Researcher: The target is a phage head closure protein from Lactobacillales, possibly just one domain of it.
Target sequence: DFRNKAEFGTYESMPNKFTGVSVPKFVSKFTLHYKPHTRTLNQQYLAISAGESESGIIVIRHNPKVVEGLAVRLNGTVYNVDKISP
Our starting design is a 78-residue minibinder: SPLSIAHILFRRMVRAIKSGDDSPENARKIKSLYELGKKVIAELAKTDPEMAAEALDAFDSWYNFFLAMKNGGIKPNN

Computed backbone of the complex, before any changes:
């Protein structure tokens, strides 16, 4: 079921005293629940990837904030949202 | 000093990340600089734990960003 949490967000520049400038950090903007690839009415497929060897599909309830180009963090691993299907 | 060495390694790692070189050789170089940086930061932590925490954060931030960027999914802001 939809018990797993996914953090959606962007990479943003954050100040860092060691560098004297900023570093790129993932900033979570909102959290949605997802389930593994099984789709029912009013749900969306998200094709996600991290690196060349890790890709997958997760399912969320339809949410207009979820657009291509976002990053999503699942269990500590950040993925790119490659494609969104209705 | 450990701090000066960490700065040198950090700058080299970020330069390699920003170079646009997507070869496996460059990826290995980035990983090596990251791992060596963590060892130097462990030494820094003995004398300056607050700066060591900042340095580790900087190394982790850029390395994790490199990993996310490697497959064309996440792109740096200019």
């Amino acid at each position: 079921d939809f018990r797993n949490k996914a953090e959606f967000g962007t990479y943003e520049s954050m100040p860092n005293k060691f560098t004297g400038v900023s570093v790129p950090k993932f900033v979570s903007k909102f959290t949605l629940h997802y389930k593994p690839h099984t789709r029912t009415l009013n749900q969306q497929y998200l094709a996600i990837s991290a690196g060349e060897s890790e890709s997958g599909i997760i399912v969320i309830r339809h949410n207009p904030k979820v657009v291509e180009g976002l990053a999503v963090r699942l269990n500590g691993t950040v993925y790119n949202v490659d494609k969104i299907s209705p | 000093s450990p701090l000066s060495i960490a700065h040198i390694l950090f700058r080299r790692m970020v330069r390699a990340i920003k170079s646009g070189d997507d070869s496996p050789e460059n990826a290995r170089k980035i990983k090596s600089l990251y791992e060596l940086g963590k060892k130097v930061i462990a030494e820094l932590a003995k004398t300056d734990p607050e700066m060591a925490a900042e340095a580790l954060d900087a190394f982790d931030s850029w390395y994790n960003f490199f990993l996310a960027m490697k497959n064309g999914g996440i792109k740096p802001n200019n």
Where does it sit?

Modeller: Its first and third helices surround target F18, on a protruding loop, and the third continues past target V23, P24 and Y11. Structures and outcomes alike are computed, with each effect inferred by comparing predicted interfaces, so nothing here is measured.

Researcher: Taking the start as the current lead, what does the binder mutation E54→K do to the strength of the complex?

Modeller: It is predicted to weaken it greatly. Binder E54, in the third helix, hydrogen-bonds to target N16 and the K17 backbone, and lies against K17 and F18. With lysine, no reliable pose emerges. A positive charge probably suits neither those bonds nor the neighbouring target lysine.

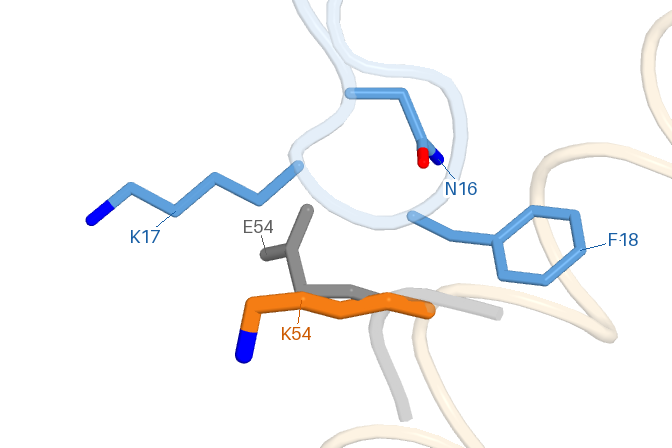
E54→K beside target N16, K17 and F18, with the old side chain gray, the new one orange and target residues blue. In every panel, a dashed line is a polar contact in that particular model; a bond that most other predictions lack is treated as absent in the text.

Researcher: Were the binder to carry E54→F + S61→R, how would it fare?

Modeller: Likely far worse, with no dependable placement. Phenylalanine cannot make glutamate's side-chain hydrogen bonds, and arginine puts a long, charged group where binder S61 meets the nonpolar target V23. Either could be responsible.

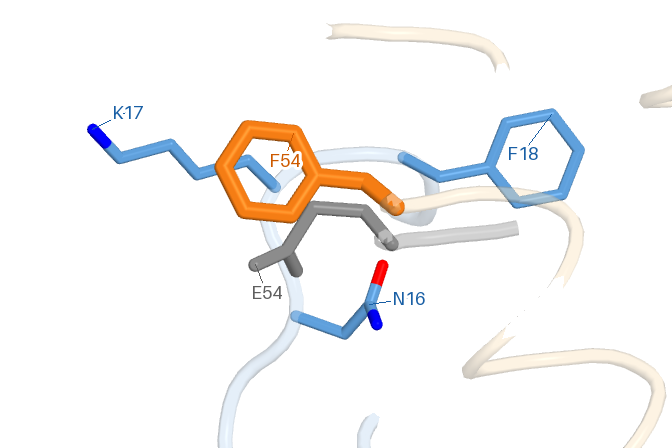
E54→F with target N16, K17 and F18.

Researcher: Following D57→N + F59→Y, how does the candidate compare with the current lead?

Modeller: It is predicted to bind worse. In the third helix, N57 keeps the hydrogen bond to target N16 but, being neutral, loses the salt bridge to target K25. Y59 still meets target F18, while binder A58 loses that contact. The missing charge is a plausible cause, though not isolated.

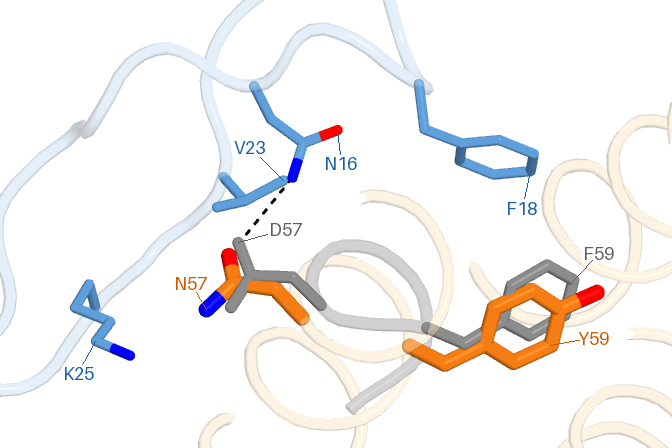
D57→N + F59→Y with target N16, F18, V23 and K25.

Researcher: In which direction does N71→D push binding?

Modeller: Upward, in the prediction, making this the current lead. In the loop after the third helix, N71's hydrogen bond to the target G51 backbone becomes a bond between backbones. Binder G72 also bonds to the target N80 backbone, and binder I74 gains target V78 and Y79. The benefit may come from resettling the tail.

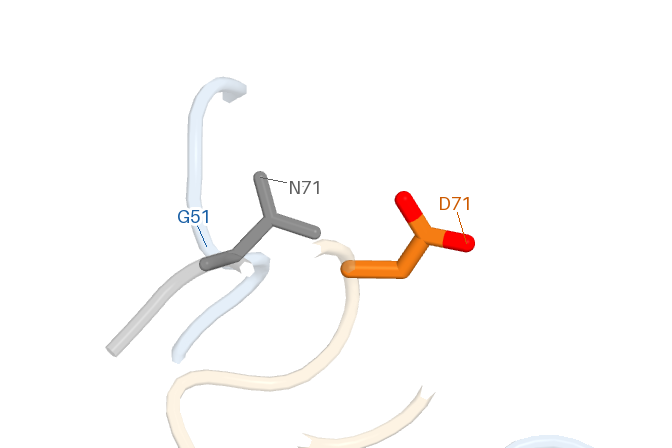
N71→D near target G51, with the old binder laid onto the new pose.

Researcher: What does E54→Q + A58→T do to the complex?

Modeller: The prediction is a much weaker complex with no trustworthy pose. Glutamine keeps glutamate's length but removes its charge. Threonine adds a branch where the small binder A58 rests on target F18, and it favors helices less than alanine does.

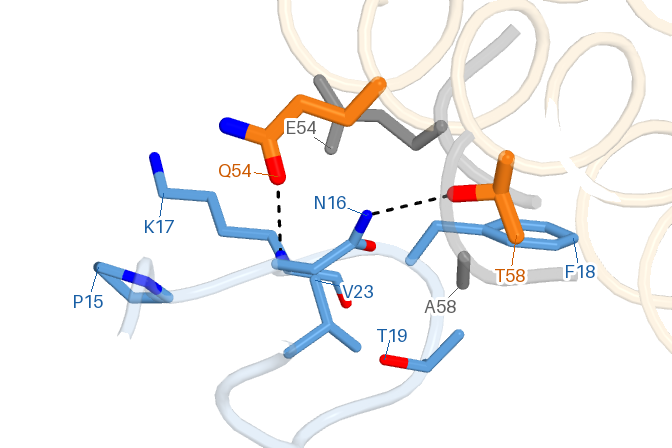
E54→Q + A58→T with target N16, K17, F18 and their neighbours.

Researcher: How would a binder with A58→P + F65→M fare?

Modeller: Likely far worse than the current lead, and its position is unresolved. Proline tends to disrupt a helix, here right beside target F18. Methionine also removes the ring that binder F65 sets against target Y11 and P24.

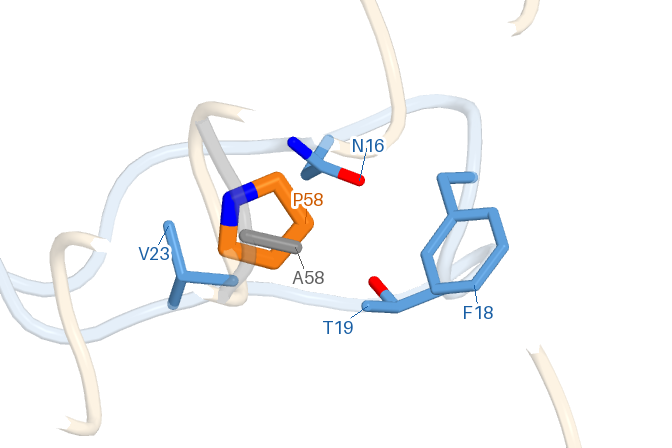
A58→P near target N16, F18, T19 and V23, with the variant laid onto the earlier pose.

Researcher: After A6→E + I74→V, how does binding compare?

Modeller: It is expected to be worse. E6, in the first helix, still touches target F18, but binder L3 no longer does. In the tail, the shorter V74 keeps target Y11 and loses V78, Y79 and N80, while binder G72's bond to N80 disappears. Thinner packing at either end could explain it.

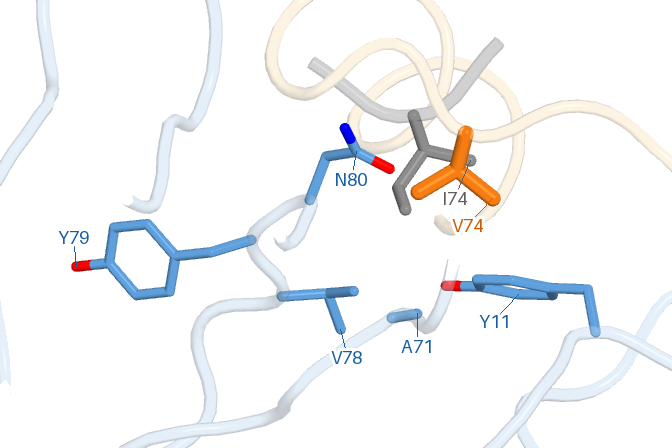
I74→V with target Y11, V78, Y79 and N80.

Researcher: Which way does G73→I + K75→I move binding?

Modeller: Upward, as modelled, and this becomes the current lead. Neither tail residue had much hold on the target. Now the pose shifts: I73 nestles against target G56, I58, V72 and Y79, with backbone bonds to N80 and D82. I75 meets target F8, I58, I60 and V81, with backbone bonds to K83 and S85. Binder I74 leaves target Y11 and V78, while binder A68 gains target Y79 and N80. Isoleucine favors strands, so the tail plausibly joins the target's sheet and buries nonpolar surface.

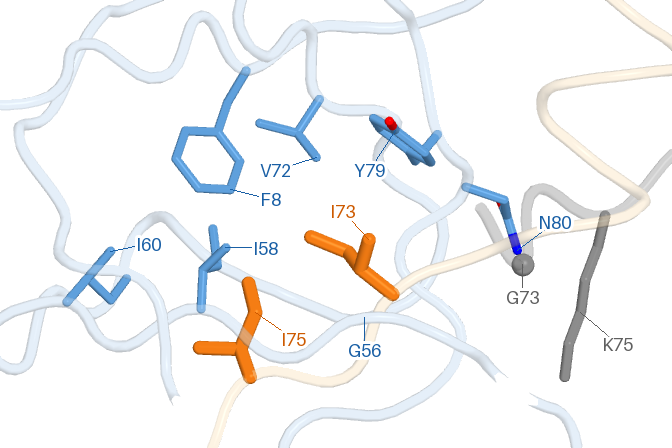
G73→I + K75→I among target F8, I58, I60, V72 and Y79, with the old binder laid onto the new pose.

Researcher: What effect does G72→K have on the strength of the complex?

Modeller: A predicted weakening. Binder G72, just before the tail strand, makes a backbone hydrogen bond to target S55. Lysine instead rests against target D82. Binder D71 takes over contacts with target Y79 and N80 from A68, and binder M69 loses N80. This turn may need glycine's flexibility.

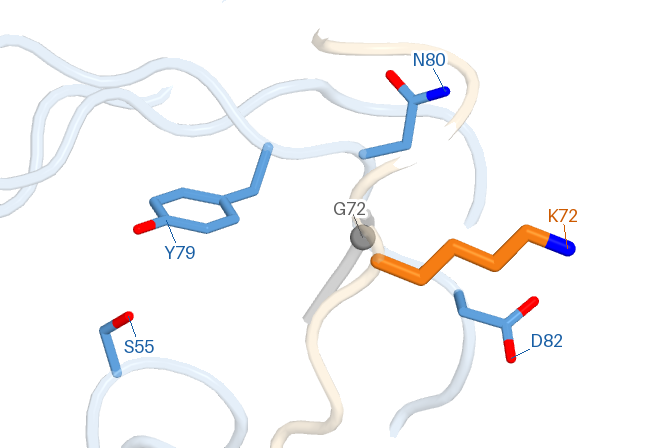
G72→K with target S55, Y79, N80 and D82.

Researcher: Were it to carry H7→Y + I73→G, how would the binder do?

Modeller: Likely far worse. Y7 touches target F18 as histidine did, but G73 gives up isoleucine's packing and its backbone bonds to target N80 and D82. The pose moves, and binder A68 loses target Y79 and N80. That points toward position 73, though the mutations are not separated.

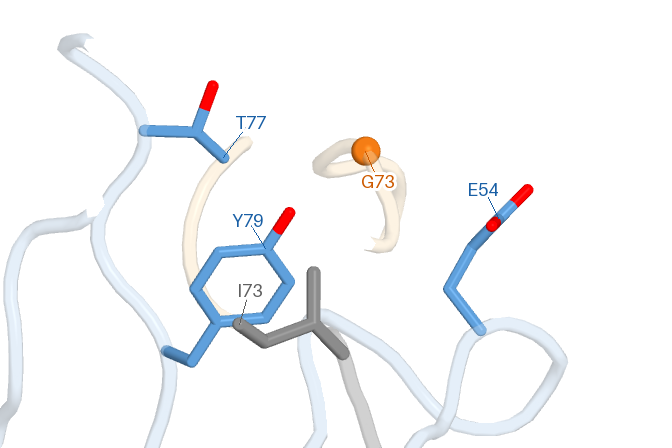
I73→G near target E54, T77 and Y79, with the old binder laid onto the new pose.

Researcher: With A58→N + A68→I, how does it compare with the current lead?

Modeller: It is predicted to bind far worse, without a credible pose. Both alanines sit in the third helix, A58 against target F18 and A68 against target Y11, V78 and Y79, with a backbone bond to N80. Larger side chains may crowd either spot.

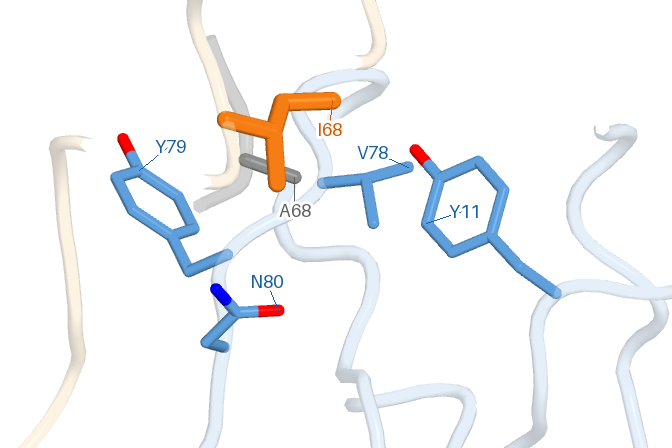
A68→I with target Y11, V78, Y79 and N80.

Researcher: In which direction does D57→N + D71→Y push binding?

Modeller: Downward, by prediction. Y71 settles against target S53 and Y79, whereas aspartate only grazed Y79. Binder G72 gains a backbone bond to target G56, and binder M69 loses target N80. N57 keeps target N16 but again forfeits the salt bridge to K25, a loss shared by both candidates carrying it.

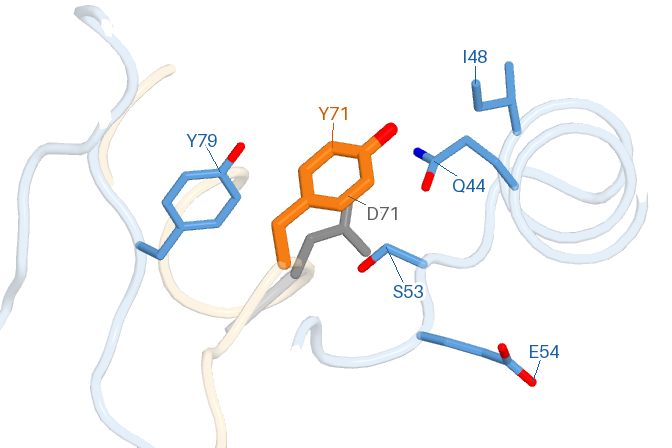
D71→Y with target Q44, I48, S53, E54 and Y79.

Researcher: What does A58→L + F65→V do to the complex?

Modeller: It is predicted to weaken it sharply, leaving no reliable pose. Valine offers target Y11 and P24 less surface than phenylalanine, and leucine adds bulk against target F18. Every replacement of binder A58 so far accompanies such a collapse, suggesting a tight space, though each comes with another mutation.

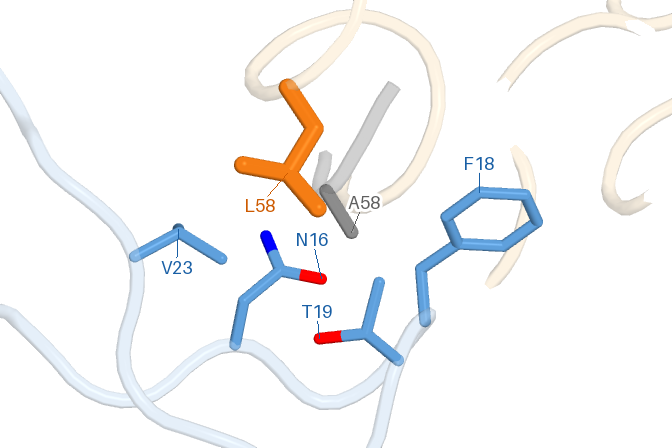
A58→L with target N16, F18, T19 and V23.

Researcher: How would F65→W + N78→W fare?

Modeller: Likely on par, so the current lead stays. W65 keeps the contacts with target Y11 and P24, so a larger ring seems tolerated. At the binder's tip, W78 lies against target I60, which asparagine only brushed, without a net gain for the pair.

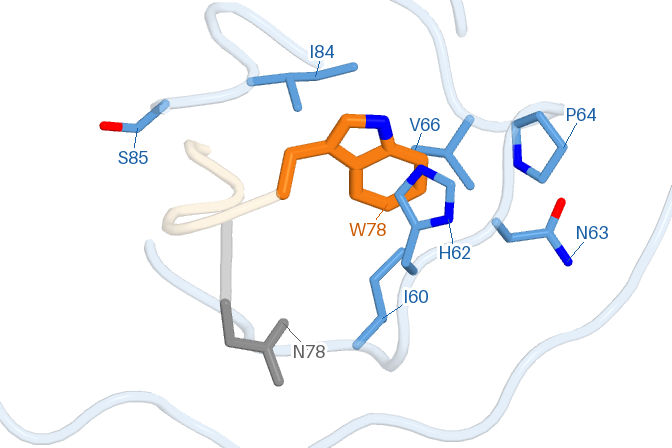
N78→W near target I60, H62, I84 and S85, with the old binder laid onto the new pose.

Researcher: Following E54→D + N77→P, how does the candidate bind?

Modeller: Worse, in the prediction. Aspartate keeps the charge and the backbone bond to target N16, but loses the other bond to N16 and the hold on K17, probably because it is shorter. Proline has no backbone NH, and P77 merely touches target S85, whose backbone N77 was bonded to.

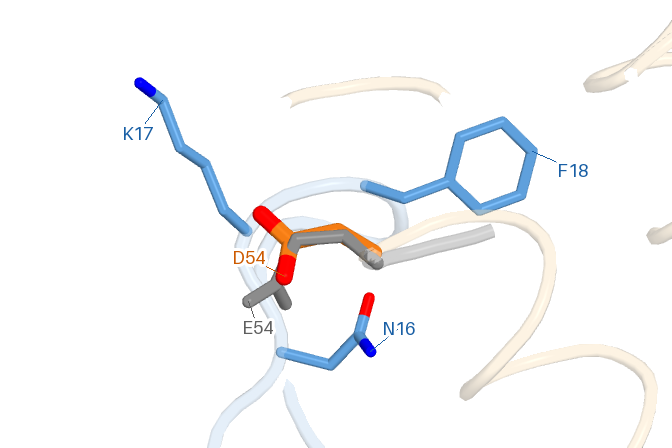
E54→D with target N16, K17 and F18.

Researcher: Which way does A55→G push binding?

Modeller: Predicted binding stays put, as does the current lead. Binder A55 rests on target F18, which glycine scarcely reaches, so that methyl group apparently contributes little.

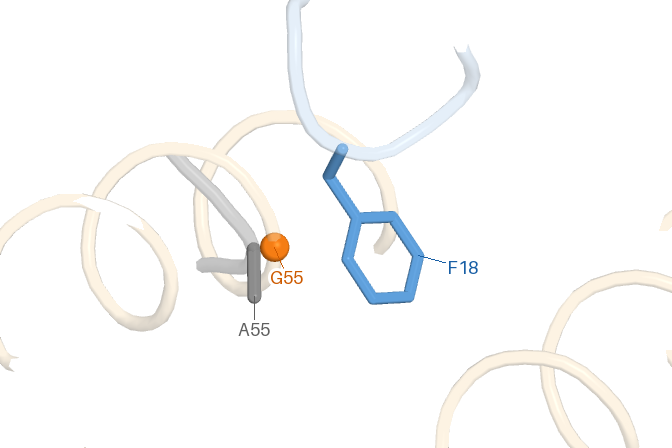
A55→G beside target F18.

Researcher: What does N77→R do to the strength of the complex?

Modeller: Nothing notable is predicted, and it is not carried forward. Arginine keeps this tail position's backbone bond to target S85 and its contact with P86, and adds target I84. The extra contact seems to count for little.

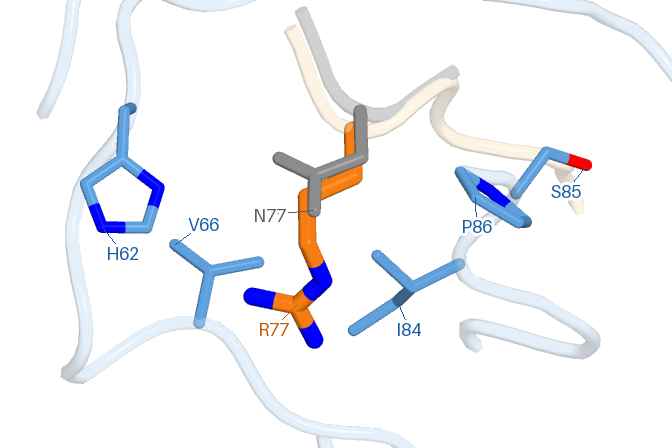
N77→R with target H62, V66, I84, S85 and P86.

Researcher: Were the binder to carry P76→I + N77→E, how would it fare?

Modeller: Likely better, and it becomes the current lead. Binder P76 touched target I57 and V59. I76 meets H37 and I57 and, with a backbone NH available, pairs with target I58 and I60. E77 keeps the S85 backbone bond, trades P86 for I60, H62 and I84, and hydrogen-bonds to H62. Binder N78 also pairs with target I60. Fuller strand pairing is a plausible explanation, but the mutations share the credit.

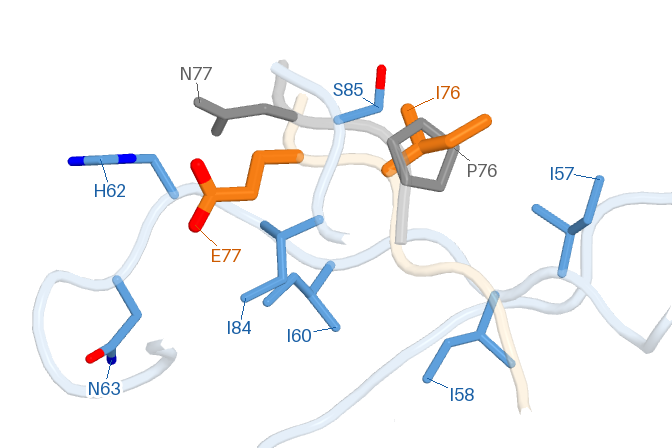
P76→I + N77→E with target I57, I58, I60, H62, I84 and S85.

Researcher: Which design is best overall?

Modeller: That candidate, carrying N71→D + G73→I + K75→I + P76→I + N77→E. It has a confidently modelled interface and is predicted to bind far better than the start.
Final sequence: SPLSIAHILFRRMVRAIKSGDDSPENARKIKSLYELGKKVIAELAKTDPEMAAEALDAFDSWYNFFLAMKDGIIIIEN

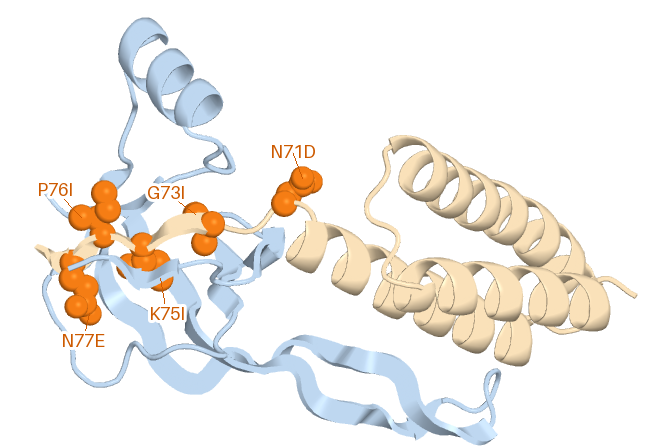
The final complex, with the target pale blue, the binder pale orange and side chains that differ from the start as orange spheres.

Researcher: So what does this target want from a binder?

Modeller: The predictions favor two anchors. One is a largely nonpolar pocket for target F18, formed by binder L3, A6, H7, F10, M51, A58 and F59. Beside it, they favor glutamate at 54 for target N16 and K17, aspartate at 57 for target K25, and aromatic residues at 62 and 65 against target P24.

The other is a tail strand pairing with target G56 to H62 on one side and N80 to S85 on the other. There they favor aspartate at 71 and glycine at 72 leading in, isoleucines from 73 to 76, and glutamate at 77 beside target H62. They argue against replacing E54 and, less certainly because those mutations come in pairs, against neutralizing D57, enlarging A58 or A68, and putting glycine or proline within the strand.